Changing a minibinder against a Roseburia PilZ domain protein

The target is a PilZ domain-containing protein from Roseburia, and the sequence used here may be just one domain of it. The site is a surface of β-strands and nearby loops, where nonpolar side chains lie among charged ones.

Target sequence: MKLYELGTGEPVQVLVKVENASAEYDSTVAFGKEGILLIEPIRYDGKIINFSGDKVHISVIYMEDGIKPLIWEGCRMQTVQAGKEKYHAIVCKRDGMKWNRRQAYRQYLGLDGTLSIDSTRANHSVIVKDISATGVSFVGMPDMNYLSMGPFHLTFEDKASRLKVQLTGTAVRQEPVDETKVIVGCKVKQANLDLGTYVASKQKQEIARRHGN

Starting binder, a helical minibinder of 92 residues: SFEEELDELKKELKILDKMKDEALRTGKVDKEKITKQMKKVYKKAKKLEKKIGSPKRYKRLHKLFLEFVAIARVILFEFLGIDNVDEFFAQF

In silico complex, binder last:
Amino acid sequence: MKLYELGTGEPVQVLVKVENASAEYDSTVAFGKEGILLIEPIRYDGKIINFSGDKVHISVIYMEDGIKPLIWEGCRMQTVQAGKEKYHAIVCKRDGMKWNRRQAYRQYLGLDGTLSIDSTRANHSVIVKDISATGVSFVGMPDMNYLSMGPFHLTFEDKASRLKVQLTGTAVRQEPVDETKVIVGCKVKQANLDLGTYVASKQKQEIARRHGN
Amino acid sequence: SFEEELDELKKELKILDKMKDEALRTGKVDKEKITKQMKKVYKKAKKLEKKIGSPKRYKRLHKLFLEFVAIARVILFEFLGIDNVDEFFAQF
Repeated sequence: MKLYELGTGEPVQVLVKVENASAEYDSTVAFGKEGILLIEPIRYDGKIINFSGDKVHISVIYMEDGIKPLIWEGCRMQTVQAGKEKYHAIVCKRDGMKWNRRQAYRQYLGLDGTLSIDSTRANHSVIVKDISATGVSFVGMPDMNYLSMGPFHLTFEDKASRLKVQLTGTAVRQEPVDETKVIVGCKVKQANLDLGTYVASKQKQEIARRHGN
Repeated sequence: SFEEELDELKKELKILDKMKDEALRTGKVDKEKITKQMKKVYKKAKKLEKKIGSPKRYKRLHKLFLEFVAIARVILFEFLGIDNVDEFFAQF
């Protein structure tokens, strides 16, 4: 299936990757014709995002029959004007391929956080390393056994987003980094906000900052 | 009339589309001829844009504008080495 075979009005997602960041943006097909697809402009904070630069990798995602994700990788994308309206023009010569949406991407944070172990009620300073819709990792001390600590609360402040994130979880993995640090991978049980939305917002902010007007 | 001019625009757009299809098939294009055809289509579309008196007419013309921009983008990018479609048409 070619990208330009998508019909007017069909929902698509644009996956943008820049260095260590990636984000998905929702859009709608405006027009398809052999060789090119036009989609409704992607906006952030009211402004049309210009996804330009040699290090920007564009993919388009479409849910065939509403359930079968297809991806077109290696797309080229530009803002174009048609009459009085603006669109993103996308070119991809490859066929759509089956895509596994279950690959959870992780947003790097590097933020100071407080780990509170429920059983001991002790607070520990950690570095919150990265976060996904279902997981979080932090940097901890090598002499602690986080795998046996049981449930915990983790709190960190994201000043750039004006948010205080509070979550609960359990450690599922502990890997040494060096003699002074371990990385602890955790499954999130509950949070005071939708982590998927939070992660998506952080990724969109980073992409917009690097390639916005 | 609007209907007659819209039909003329559709005809000129089909000619341009056939030039694009042949260029994609052969890998070659007469740059002067296809540029003249793009200019002709663009000018007809802009002239009609000034005569829109209803939302229904706007939607019909806008659909042809979308098709034109798509075809023109393929021609400009693949065969003429021009990345900025809007800047190219601003000179007309």

The binder's third helix makes most of the starting contacts, lying across target residues F31, I36, V80, A82 and Y87, with K33, R76 and K93 alongside. All structures and binding effects here come from computation, not experiment. Each mutant is built from, and compared with, the best design so far, called the template.

1. Q: Are E49W, H62M, E67W and A70F together predicted to let the binder engage the target more strongly? A: No, less strongly. In the template, binder E49 in helix 2 rests against target K84. In helix 3, H62 hydrogen-bonds to target Y87, E67 forms a salt bridge with target K33, and A70 sits on target F31. The mutant cannot be placed reliably, so its contacts are unknown. Losing the polar pairings while adding bulk near F31 may be costly, but no single change can be blamed. The starting design remains the template.

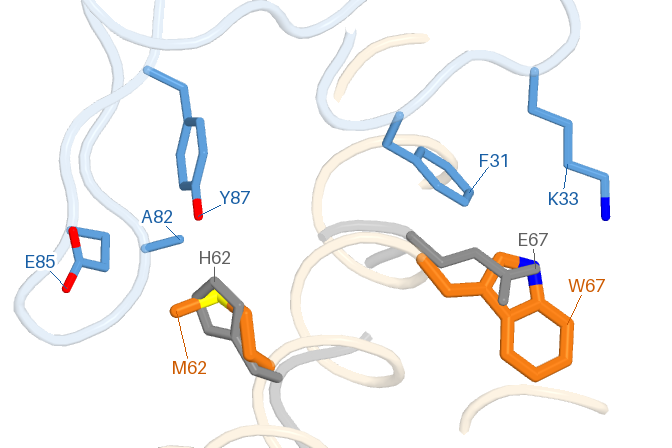
Binder changes H62M and E67W near target F31, K33, E85 and Y87, with old side chains in gray, new ones in orange and target residues in blue. Here and below, any dashes link polar atoms that lie close in one sampled model; a bond that most other predictions lack is treated as absent in the text.

2. Q: Up, down or flat: how does I71P affect predicted binding? A: Down. Binder I71 lies within helix 3 and leans on target K33. Proline lacks the backbone NH that a helix needs for hydrogen bonding, so it probably distorts the main binding helix as well as removing that contact. The model finds no dependable binding position, and I71 stays.

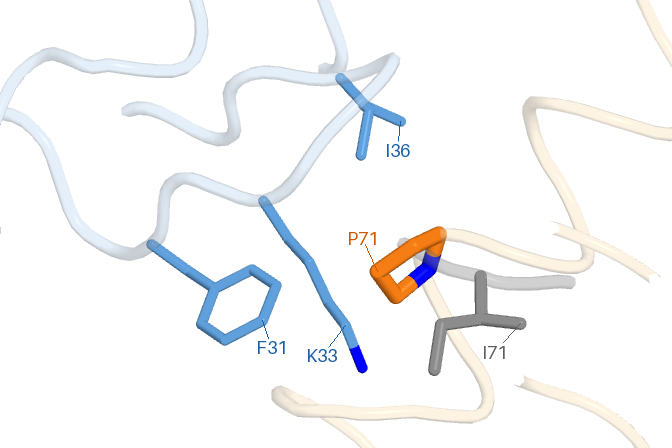
Binder change I71P with target F31, K33 and I36.

3. Q: Are A70F and F77Y expected to make the binder–target association less stable? A: Yes, the modelled association becomes less stable. Both positions are in helix 3, where A70 meets target F31 and F77 lies against target R76. A phenyl ring may not fit where alanine's methyl group sits, and the tyrosine hydroxyl could need a partner of its own. The mutant's placement is too uncertain to distinguish these ideas, and neither change is kept.

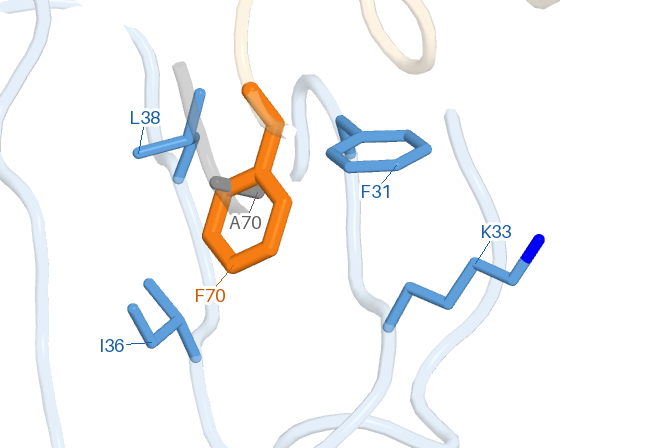
Binder change A70F with target F31, K33, I36 and L38.

4. Q: Are K20I, E49I, L66Y and V85A predicted to improve complementarity at the interface? A: No, computed binding worsens. Binder K20 in helix 1 only grazes target E34, and V85 in helix 4 only grazes target V80. Binder E49 contacts target K84, while L66 in helix 3 nestles against target F31 and Y87. A larger, more polar residue at 66 could disturb that aromatic patch, although four simultaneous changes and no trustworthy pose leave the cause open. The template is unchanged.

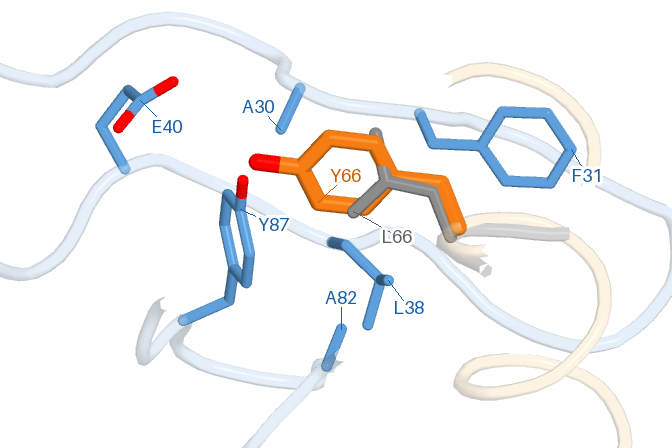
Binder change L66Y, drawn on the template's pose, near target F31, L38, A82 and Y87.

5. Q: Will L24R and E78Y let the binder engage the target more strongly in the model? A: No, less strongly. Binder L24 in helix 1 brushes target E34, and E78 in helix 3 forms a salt bridge with target K93. Arginine could in principle pair with E34, but tyrosine gives up the charge that attracts K93. With the mutant's position unresolved, there is no evidence that a new pair forms. Both changes are dropped.

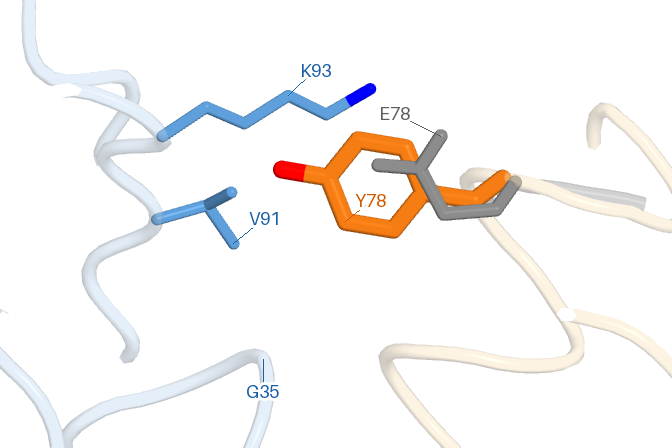
Binder change E78Y, drawn on the template's pose, with target G35, V91 and K93.

6. Q: Does predicted binding go up, go down or stay flat with V69T and D86Y? A: Down. Binder V69 in helix 3 covers target V80 and A82. Binder D86 in helix 4 touches target V80 and Q81 and hydrogen-bonds to the Q81 backbone. Threonine would put a hydroxyl into a nonpolar contact, and tyrosine is unlikely to reproduce the short aspartate's geometry. Either could matter, but no reliable complex emerges to show which. The template stands.

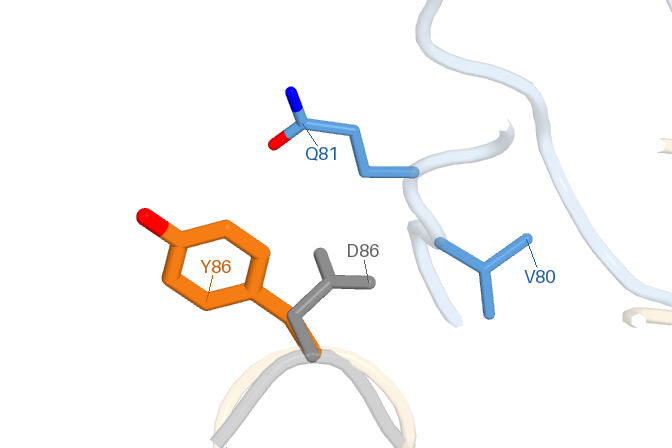
Binder change D86Y, drawn on the template's pose, with target V80 and Q81.

7. Q: Do F65E and L80K make the modelled association less stable? A: No, it is predicted to become more stable. Binder F65 in helix 3 lies on target A82 and G83, which the new glutamate scarcely reaches. Position 80, later in that helix, has no consistent target contact as leucine or lysine. Elsewhere, binder H62 gains contact with target A82, R73 with V80, and F77 with I36. Binder D83 loses its backbone hydrogen bond to target Q78, and D86 loses its contact with V80 and its bond to Q81. Helix 3 may be settling differently onto the strands, though the contacts do not reveal which change is responsible. This mutant becomes the template.

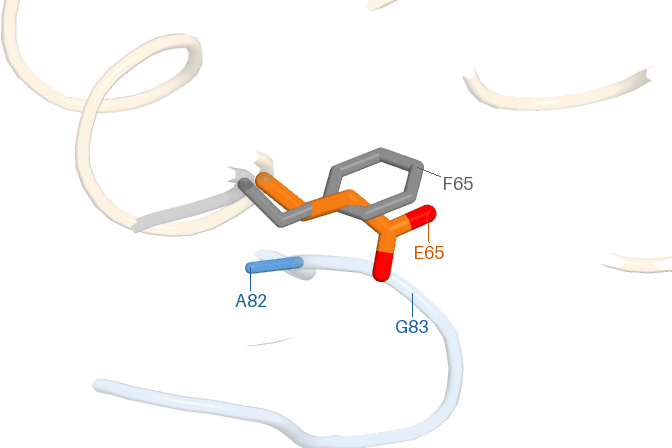
Binder change F65E with target A82 and G83.

8. Q: Are Y58F and E78D expected to improve the fit with the target? A: No, predicted binding worsens sharply. Binder Y58 in helix 3 lightly touches target E85, and E78 pairs with target K93. Both changes look conservative, yet phenylalanine lacks a hydroxyl that could bond to E85, and aspartate may be too short to reach K93. These remain guesses, because the changes come together and the mutant has no credible pose. Neither is carried forward.

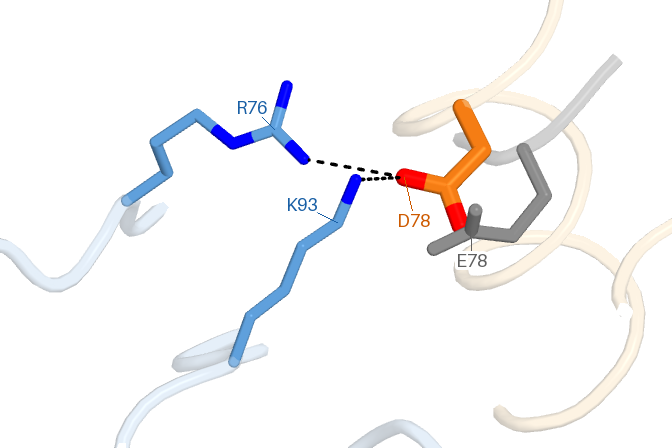
Binder change E78D with target R76 and K93.

9. Q: Is L66Y alone predicted to let the binder engage the target more strongly? A: No, much less strongly. In the current template, binder L66 presses against target Y87. Tyrosine might seem a natural neighbor for another aromatic ring, but the model can no longer dock the binder with confidence. The space probably suits a compact aliphatic group better than a long, rigid ring. L66 is retained.

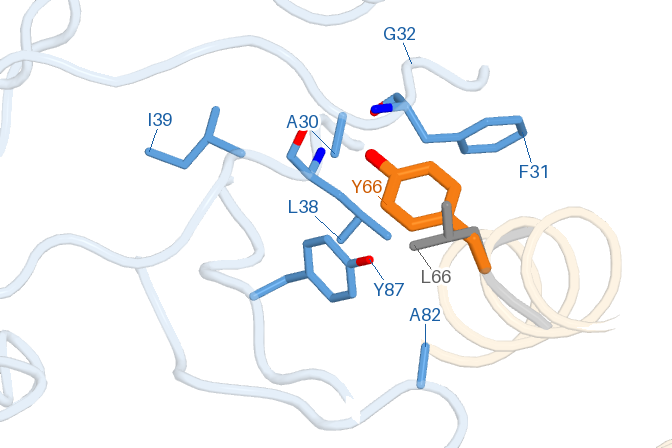
Binder change L66Y, drawn on the template's pose, near target A30, F31, L38 and Y87.

10. Q: Up, down or flat: what does L66D do to computed binding? A: Far down. Aspartate replaces the leucine on target Y87 with a short, charged side chain. Shielding a carboxylate from water in nonpolar surroundings is costly, which may explain the result, though the mutant's placement is uncertain. Excess bulk is evidently not the only way to upset this position. The template keeps L66.

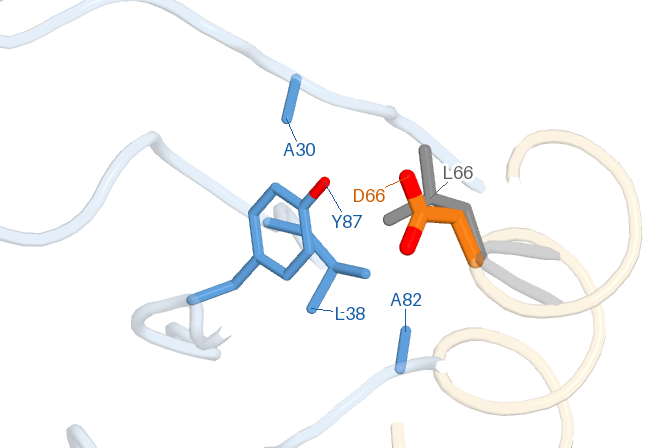
Binder change L66D, drawn on the template's pose, with target A30, L38, A82 and Y87.

11. Q: Are L66I, A70F, F77M and Q91T predicted to destabilize the association? A: Yes, it becomes less stable in the model. In the template, binder L66 meets target Y87, A70 meets F31 and L38, and F77 meets I36, R76 and V91. Binder Q91 in helix 4 just skims target Q81. The three helix 3 changes stay nonpolar but alter shape, so a mismatch in packing is plausible. No dependable pose confirms it, and the set is discarded. A70F has now appeared in three mutants with weaker predicted binding, always with other changes.

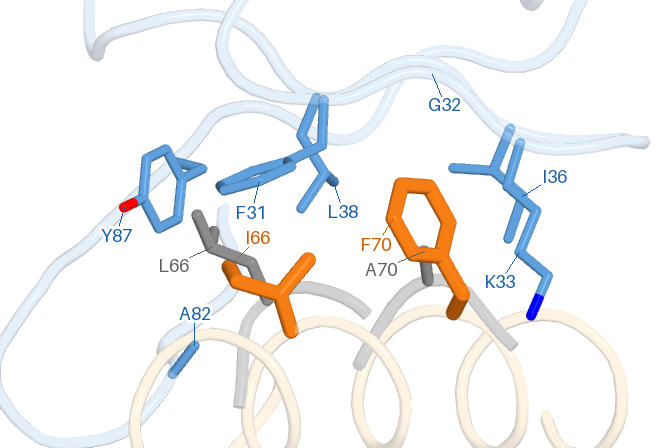
Binder changes A70F and L66I near target F31, I36, L38 and Y87.

12. Q: Does L66A improve predicted complementarity with the target? A: No, computed binding becomes much worse. Alanine suits a helix and adds no charge, but it probably leaves a gap where leucine reaches target Y87. Again the binder cannot be positioned reliably. Taken with the tyrosine and aspartate results, this suggests that position 66 needs both the size and the nonpolar character of leucine, which stays.

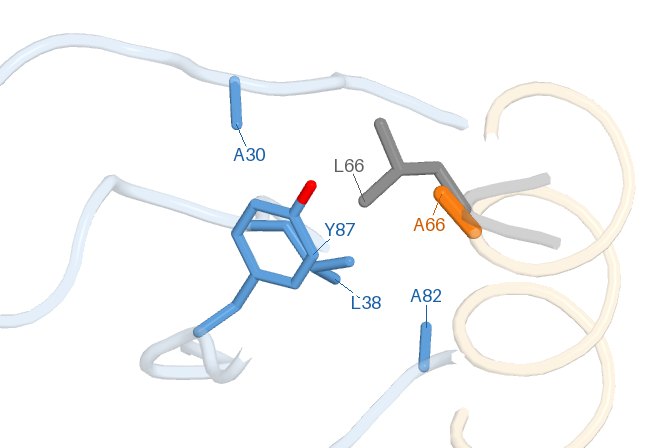
Binder change L66A with target A30, L38, A82 and Y87.

13. Q: Will V74W let the binder engage the target more strongly, according to the prediction? A: Yes, much more strongly. Binder V74 in helix 3 rests on target G35 and I36, and tryptophan contacts the same residues. Glycine has no side chain, so this loop may leave room for a broad ring to cover more surface. Binder L24 also comes to lie against target E34, and R73 against Q78. V74W joins the template.

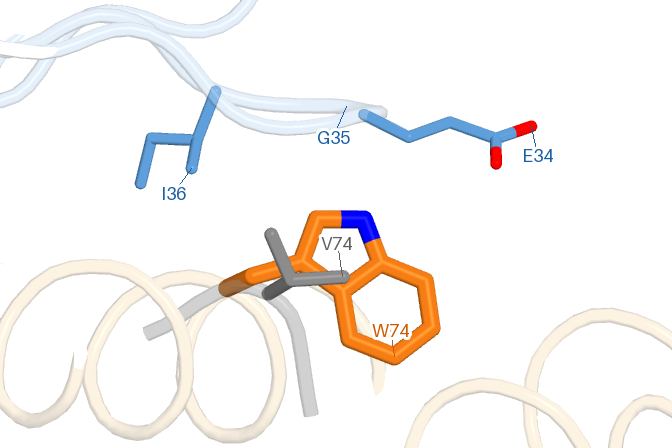
Binder change V74W with target E34, G35 and I36.

14. Q: Up, down or flat: how do K20Y, R73E, W74V and D83N together affect predicted binding? A: Up. In helix 1, binder Y20 keeps the hydrogen bond that K20 makes to the target E34 backbone and adds packing on target K33. In helix 3, E73 retains arginine's contacts with target I36, Q78 and V80, loses A89, and forms a salt bridge with R76. Valine at 74 touches I36 but not G35, while N83, in a binder loop, restores the backbone hydrogen bond to target Q78. Binder Y58 gains a hydrogen bond to target E85, and F77 loses I36, V91 and its backbone bond to R76. Facing R76 with an opposite charge may help, but the gain belongs to the whole set and does not show that valine beats tryptophan. This mutant is the new template.

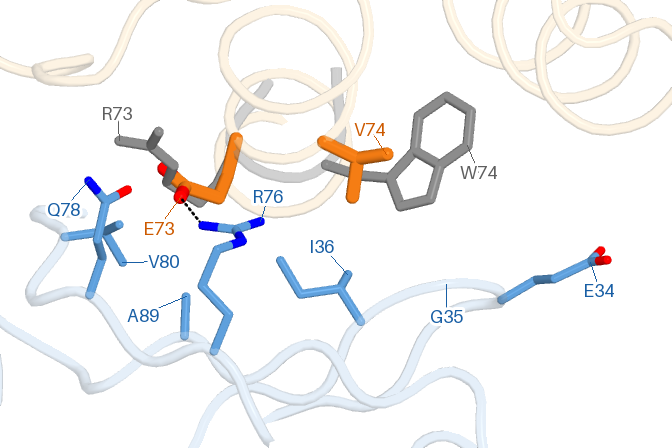
Binder changes R73E and W74V near target G35, I36, R76, Q78 and V80.

15. Q: Is E73Y expected to make the association less stable? A: No, predicted stability is about the same. Like glutamate, binder Y73 contacts target I36, Q78 and V80. It gives up the salt bridge with R76, but reaches A89 and V91 and hydrogen-bonds to Q78. The wider packing and new bond appear to offset the lost charge pair. The template keeps E73.

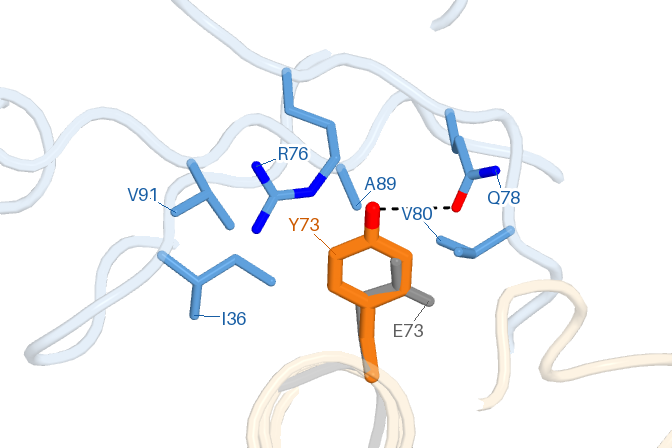
Binder change E73Y with target I36, R76, Q78, V80, A89 and V91.

The best design is mutant 14, which differs from the start by K20Y, F65E, R73E, L80K and D83N. Its predicted binding is far better than the starting design's, and its interface is modelled with confidence.

Final binder sequence: SFEEELDELKKELKILDKMYDEALRTGKVDKEKITKQMKKVYKKAKKLEKKIGSPKRYKRLHKLELEFVAIAEVILFEFKGINNVDEFFAQF

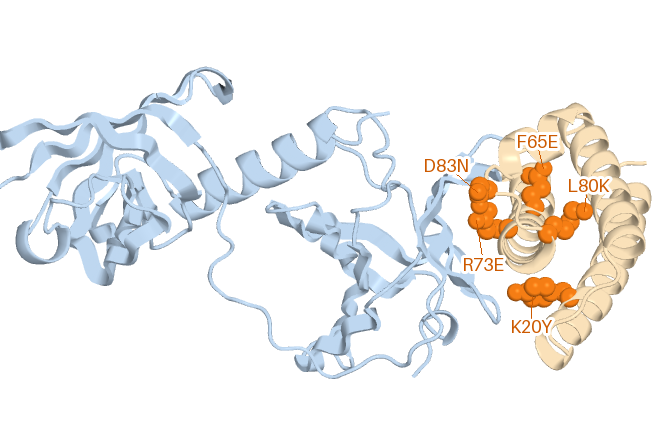
The whole final complex, with the target in pale blue, the binder in pale orange and side chains that differ from the start as orange spheres.

What does this target want from a binder? The predictions favor an unbroken helix 3 that lays nonpolar side chains on the strands. Leucine at binder position 66, against target F31 and Y87, has the clearest support. Binder V69 covers target V80 and A82, the small A70 sits on F31, I71 leans on K33, and F77 lies against R76. Position 74, over target I36, accepts valine or tryptophan, with tryptophan strongly favored in the only direct comparison. Position 73 does about equally well with a glutamate that pairs with R76 or a tyrosine that packs more widely.

Around that core, the favored design has acidic D17 and E67 facing target K33. It makes hydrogen bonds from binder H62 to target Y87, from Y58 to E85, from Y20 to the E34 backbone, and from the N83 backbone to Q78, though none of these is tested in isolation.

The predictions argue against proline at 71 and against tyrosine, aspartate or alanine at 66. More tentatively, since these changes only come in combinations, they discourage a bulky ring at 70 and the replacement of E78.